The binder covers a largely helical surface of ATP synthase subunit delta from Pseudomonadota, where aliphatic and aromatic side chains lie among charged ones, many of them acidic.

Target sequence: MKKISKAKIAATYANALYQAAVEKNNLERVFSDVRDLLPLVEANPEFAAYMANPLWSDKDKADVLQQVAARAKMDGETLRCLEIVLENRRFAELIQILKAFEHVYYQKKNIVEVEVDSVKPLSAAQDKKLRANLEKSLGRSVVVAYAIKPEILGGLRVRFGSDMIDDTLIHKLNRLEIMMKGE

Starting 90-residue minibinder: MEELREELRRLYRRIQRRAPERFREADRERRRGRGDRRIRFKAKVVARLLILAALIFRRMLRERRYDEETLRELIDYAREGLREVDRDER

Structure prediction before any mutation:
């Protein structure tokens, strides 16, 4: 007998939200809500701790969600999803649920998720050039997640979806880095 | 309008500095079996402020989704909440 993983549970919520958002023709608003919420929940662990702590009133928690949604003009399907997560006592999994929704969205939109490690933050100009080069090379739209990794001695490390550093792509990106520094 | 956005930005920064500590205090007391009505209210206000102010600030900078009247309401809401967070209670 196999236990249901947190990843499977998160995917269930994410697919349900995606379907509801498509049905209501509000997908882009829901996606915008998720994109705004995810980094805020990550940056404010006290919020998730409050919502997950059974010692605080469920009525108060629901009121918090409703007030946030109303004043932030959050889409109704986003609020309903958060309310269902609360009702099922899954708020400790909220970050994983929101990440799963972003993944479903990118998959359905044929957007490549790309992770880029760099020694220093890229400038806006460097970011724009990197994104343009990635899209040209891949023939698809991309979304880029940056991380600062001082241990790499220069250049960029690029990962796609699941796993691999591609030497050819690293070569192209190193050439881009040289061009931006040579400005 | 820029004055209102800057004021909300200042309030957001103050909320991010002050509210987490106040929440951790309230949460600790609640977990130890303490938690009068005041502590419950403060925890609720803090949780709301931590997410609401940051969400609004992020959207204000990115999408310009808020008119002047809405910004004034949000500023007043944030000010009242921050006064509650800063209120010295023993």

All structures and binding effects described here are computed, and none has been measured. Each mutant carries substitutions in the working design, the best binder so far.

The first mutant changes arginine 48 to histidine and arginine 59 to tyrosine, both in helix 2, and predicted affinity falls. Binder Arg48 forms a salt bridge with target Asp63, while Arg59 pairs with target Asp33 and Asp36. The mutant has no reliable pose, but losing positive charge opposite these acids is a plausible cause.

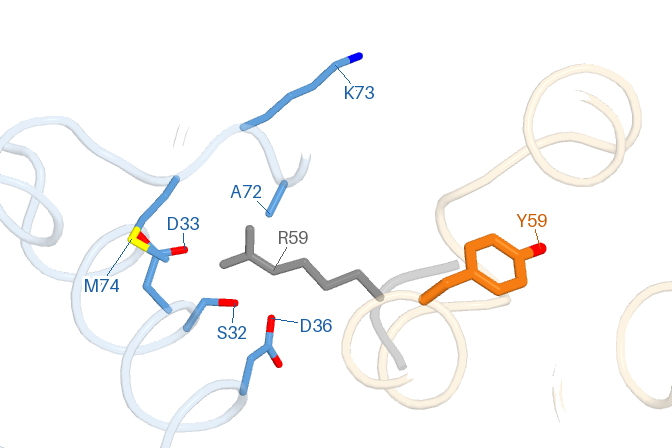
Arginine 59 to tyrosine near target Asp33 and Asp36, with the old side chain gray, the new one orange and target residues blue. Throughout, dashed lines are the polar contacts of just the one model drawn; some don't hold up in repeat predictions, and the text doesn't count them.

Changing arginine 24 to glutamate in helix 1 and arginine 58 to glutamate in helix 2 is predicted to diminish binding. The arginines pair with target Glu46 and Asp36, respectively. Both attractions could become repulsions, although the new contacts are uncertain.

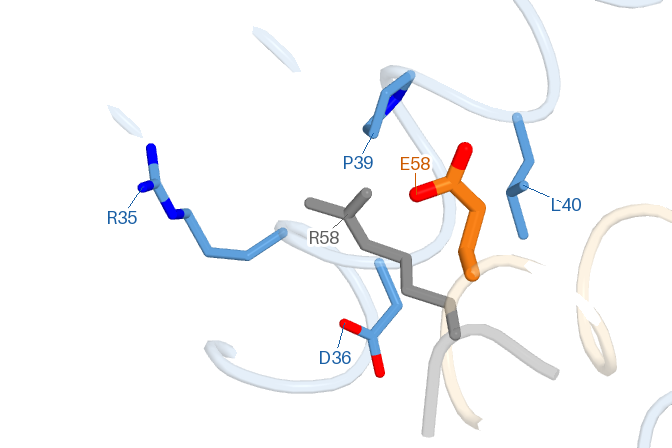
Arginine 58 to glutamate near target Asp36 and Pro39.

With phenylalanine 23 to lysine in helix 1, predicted affinity falls sharply. The original ring rests against target Glu46, Ala49 and Tyr50. Lysine cannot be placed reliably, and its flexible, charged chain probably replaces that flat surface poorly.

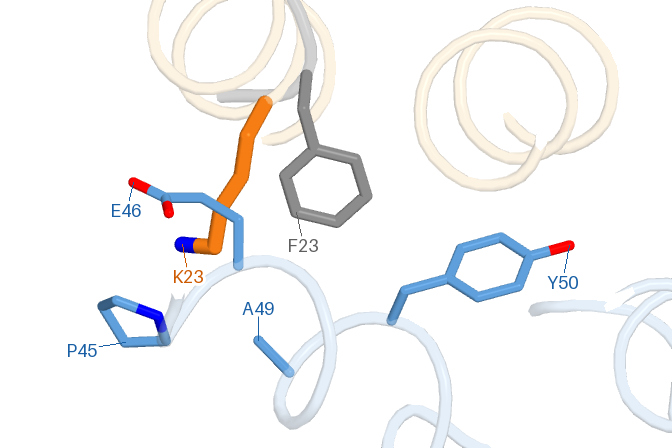
Phenylalanine 23 to lysine, overlaid on the earlier pose beside target Glu46, Ala49 and Tyr50.

Arginine 62 to leucine, late in helix 2, is predicted to diminish binding. The arginine hydrogen-bonds to target Ser32 and pairs with target Asp36. Leucine can do neither, which may explain why no clear binding mode emerges.

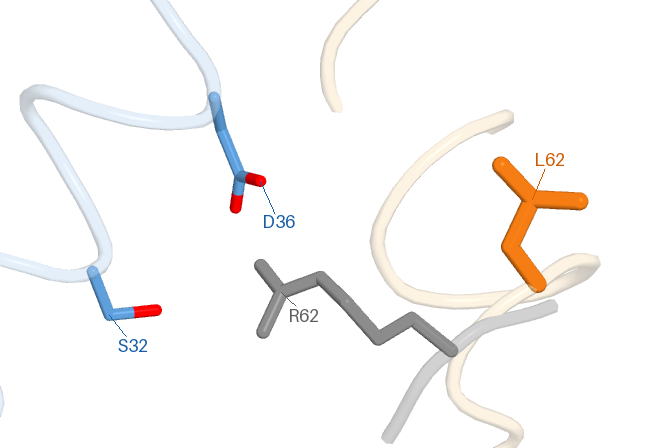
Arginine 62 to leucine, overlaid on the earlier pose beside target Ser32 and Asp36.

On changing phenylalanine 23 to tyrosine, predicted affinity rises. The ring keeps its three packing partners and now also packs against and hydrogen-bonds to target Trp56. The hydroxyl appears to add a polar link without sacrificing aromatic packing. This mutant replaces the starting sequence as the working design.

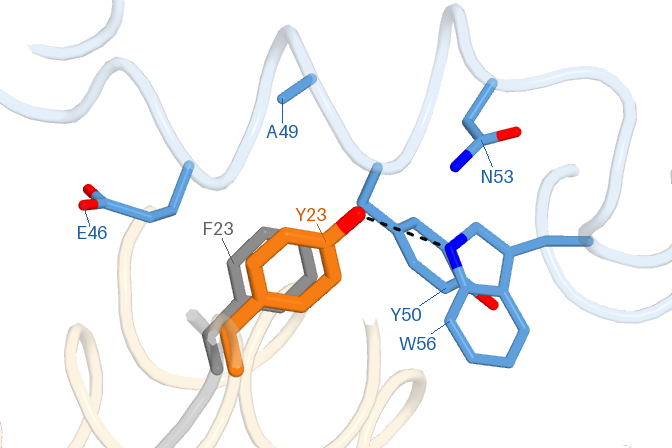
Phenylalanine 23 to tyrosine among target Glu46, Tyr50 and Trp56.

Arginine 31 to tyrosine in helix 1, with arginine 62 to lysine, is predicted to diminish binding greatly. Binder Arg31 only grazes target Asn53 and Leu55, whereas Arg62 pairs with target Asp36. Lysine keeps the charge with less reach, but the pose is uncertain and neither substitution can be singled out.

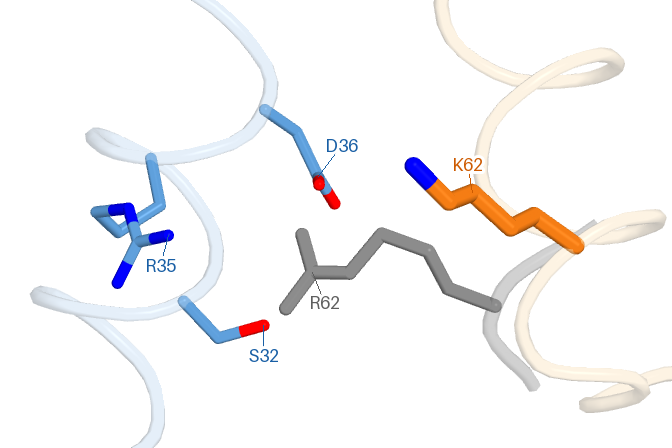
Arginine 62 to lysine, overlaid on the earlier pose beside target Ser32 and Asp36.

When tyrosine 23 to phenylalanine accompanies alanine 43 to glycine in helix 2, predicted affinity falls. Binder Phe23 loses the link to target Trp56, and Gly43 scarcely reaches target Tyr50 and Trp56, against which the alanine packs. The reversion undoes the earlier gain, so any added cost of glycine is unclear.

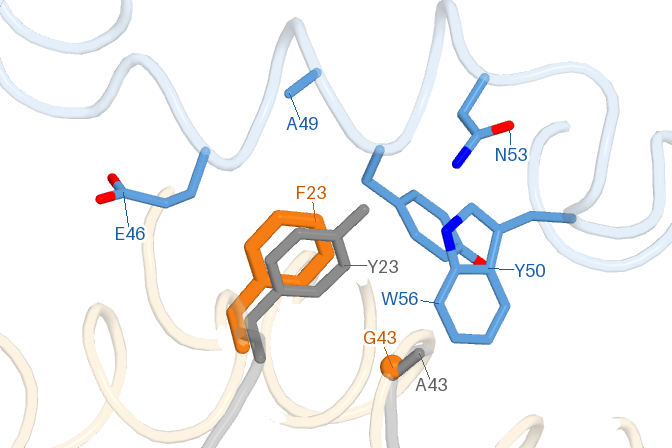
Tyrosine 23 to phenylalanine and alanine 43 to glycine near target Tyr50 and Trp56.

For arginine 48 to isoleucine plus isoleucine 51 to lysine, both in helix 2, predicted affinity falls steeply. In the working design, Arg48 lies against target Gln67, and Ile51 sits among target Leu40, Val41, Phe47 and Val68. No dependable pose results. Burying a charge in that nonpolar cluster is probably costly, though this effect is not isolated.

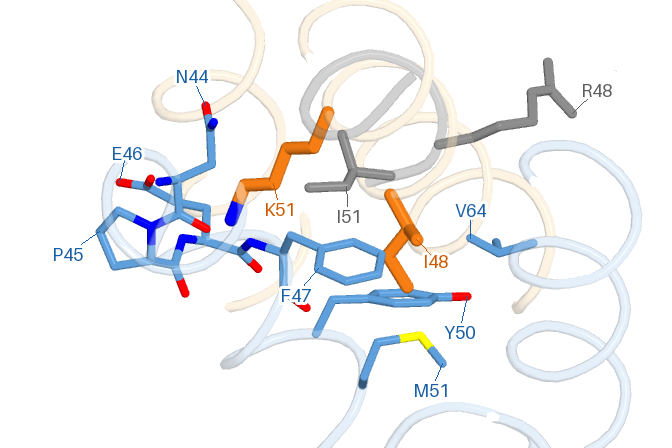
Arginine 48 to isoleucine and isoleucine 51 to lysine, overlaid on the earlier pose near target Phe47, Tyr50 and Val64.

Tyrosine 23 to phenylalanine with arginine 30 to leucine, both in helix 1, is predicted to diminish binding severely. Both original residues contact target Trp56, and the arginine also hydrogen-bonds to the backbone of target Leu55. The drop seems larger than reversion alone would give, but without a trustworthy pose the leucine's role is unexplained.

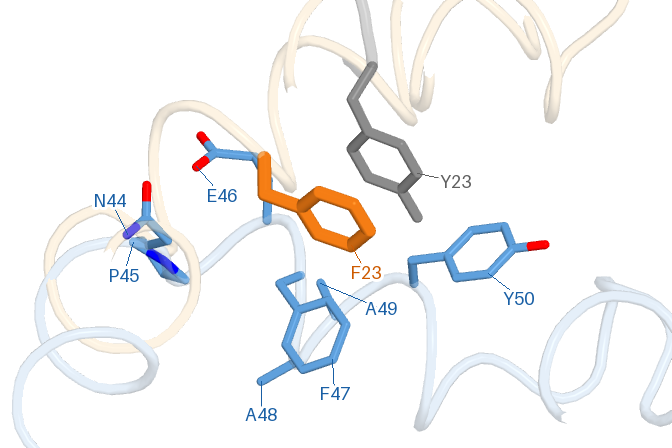
Tyrosine 23 to phenylalanine, overlaid on the earlier pose near target Glu46, Ala49 and Tyr50.

The next mutant combines alanine 26 to histidine in helix 1 with isoleucine 56 to tryptophan in helix 2, and predicted affinity falls sharply. Binder Ala26 just brushes target Trp56, as binder Ile56 does target Arg71. Either larger ring might crowd the interface, but their placement is unresolved.

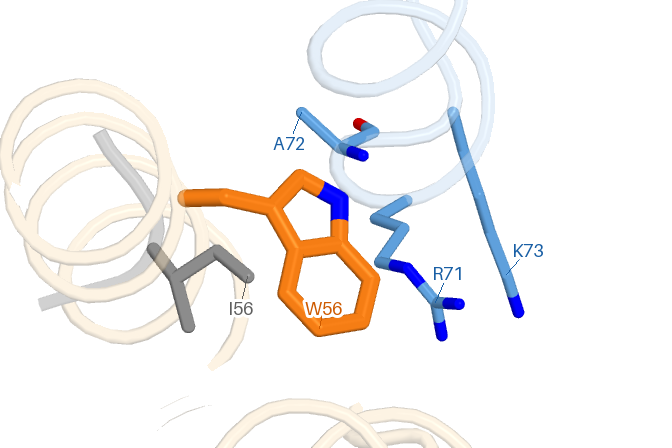
Isoleucine 56 to tryptophan, overlaid on the earlier pose beside target Arg71 and Ala72.

Proline 20 to threonine in helix 1 is predicted to diminish binding greatly. The proline touches target Glu46, and the mutant has no settled pose. That contact hardly explains so large a loss, so proline's backbone constraint may matter.

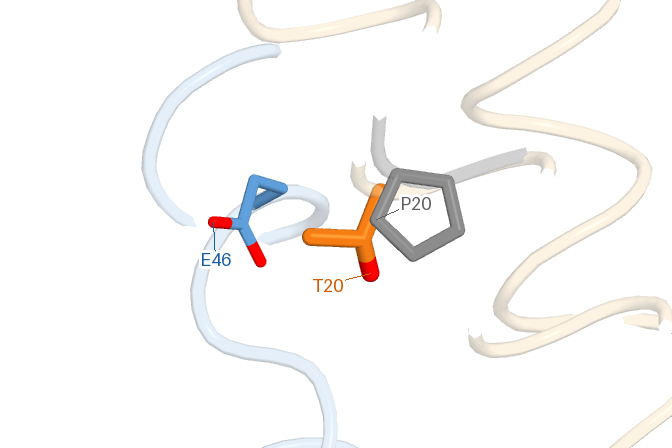
Proline 20 to threonine beside target Glu46.

With proline 20 to valine and glutamate 73 to glutamine, predicted affinity falls steeply. Binder Glu73, in helix 3, has no lasting target contact, and the mutant's pose is uncertain. The result fits a structural role for proline beside target Glu46, without excluding an effect of the glutamine.

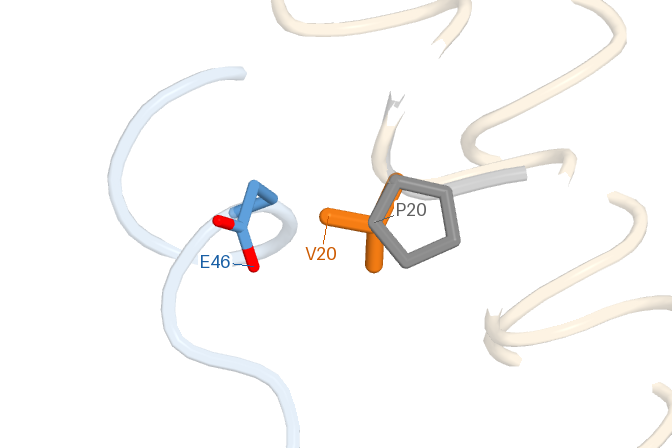
Proline 20 to valine beside target Glu46.

Leucine 52 to glutamine in helix 2 is predicted to diminish binding severely. The leucine lies against target Val68 and Arg71. Glutamine's contacts cannot be assigned, but a neutral amide may surrender that packing without gaining a strong interaction in return.

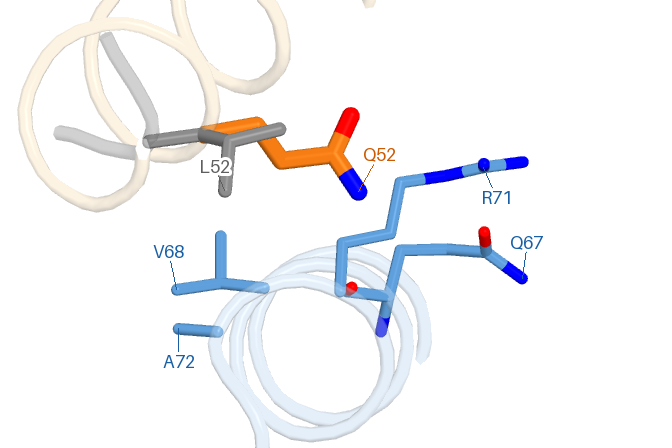
Leucine 52 to glutamine, overlaid on the earlier pose beside target Val68 and Arg71.

Together, arginine 30 to alanine and alanine 54 to glycine are predicted to boost binding. Binder Ala30 keeps contact with target Trp56 but loses the hydrogen bond to target Leu55, while Gly54 in helix 2 hardly meets target Leu40, the alanine's packing partner. Elsewhere, binder Leu50 and Leu52 gain packing with target Phe47 and Ala72, respectively, and binder Gln16, Arg40 and Ile51 lose their respective links to target Asn44, Asp60 and Val68. The smaller residues may let the helices settle differently, but neither earns the credit alone. Both enter the working design.

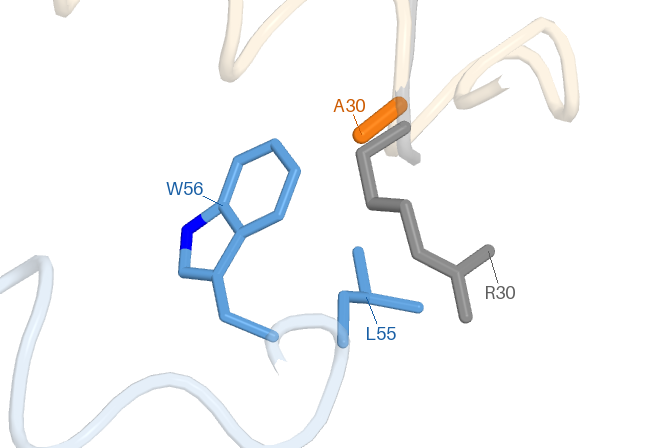
Arginine 30 to alanine beside target Leu55 and Trp56.

After changing leucine 50 to methionine and leucine 55 to glutamine in helix 2, predicted affinity falls sharply. Binder Leu50 contacts target Asn44, Glu46 and Phe47, and binder Leu55 nestles among target Asp36, Leu37, Leu40 and Ala72. An amide may suit that mostly nonpolar pocket poorly, but the pose is unreliable and methionine may contribute.

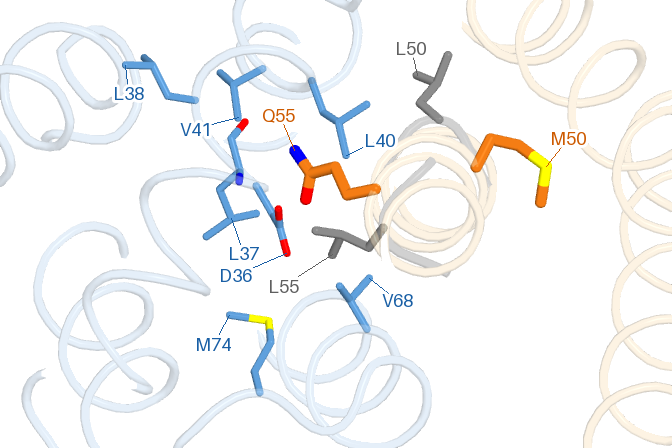
Leucine 50 to methionine and leucine 55 to glutamine, overlaid on the earlier pose near target Leu37, Leu40 and Val41.

With arginine 40 to methionine and leucine 52 to glutamate, both in helix 2, predicted affinity rises. Binder Met40 packs against target Trp56 as the arginine does. Binder Glu52 gives up target Val68 and Ala72 but adds a salt bridge to its packing against target Arg71. That pairing, unavailable to glutamine, may offset the lost contacts, though methionine's share is unknown. Binder Arg48 gains a hydrogen bond to target Gln67 while nearing the like-charged Arg71, against which binder Ile56 now packs. Both substitutions are kept.

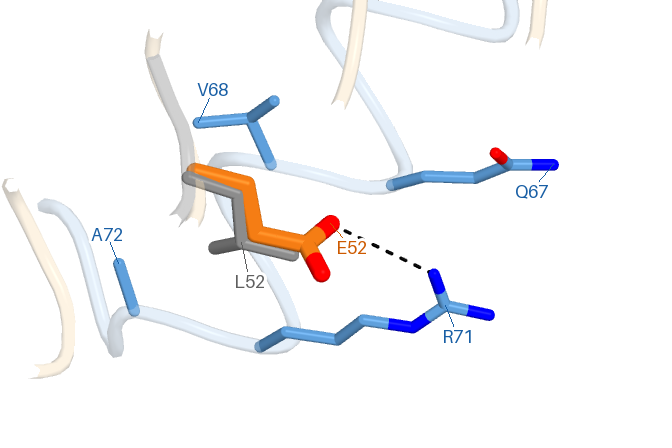
Leucine 52 to glutamate beside target Val68, Arg71 and Ala72.

This mutant is the best design overall, carrying Tyr23, Ala30, Met40, Glu52 and Gly54. Its interface is modelled with confidence, and its predicted affinity is far above that of the start.

Final sequence: MEELREELRRLYRRIQRRAPERYREADREARRGRGDRRIMFKAKVVARLLIEAGLIFRRMLRERRYDEETLRELIDYAREGLREVDRDER

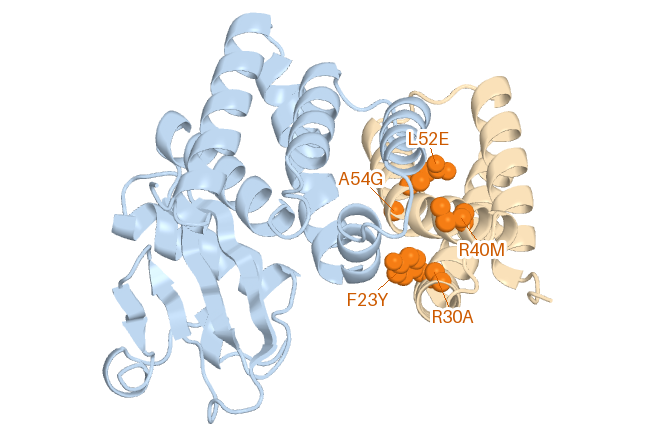
The final complex, with the target pale blue, the binder pale orange and side chains that differ from the start as orange spheres.

The predictions favor a binder with a nonpolar center and complementary charges around it. Binder Leu50, Ile51 and Leu55 cover the patch around target Leu40 and Phe47. Position 23 does best with an aromatic ring, preferably tyrosine, against target Tyr50 and Trp56, and position 20 with proline. Binder arginines 24, 59 and 62 meet target Glu46, Asp33 and Asp36, binder Lys44 meets target Asp60 and Asp63, and binder Glu52 meets target Arg71. Small residues at 30 and 54 are favored as a pair, as are Met40 and Glu52.

Single substitutions argue against threonine at 20, lysine at 23, glutamine at 52 and leucine at 62. Less directly, paired substitutions argue against polar side chains at 51 and 55, bulky rings at 26 and 56, and acids facing the target's acidic residues.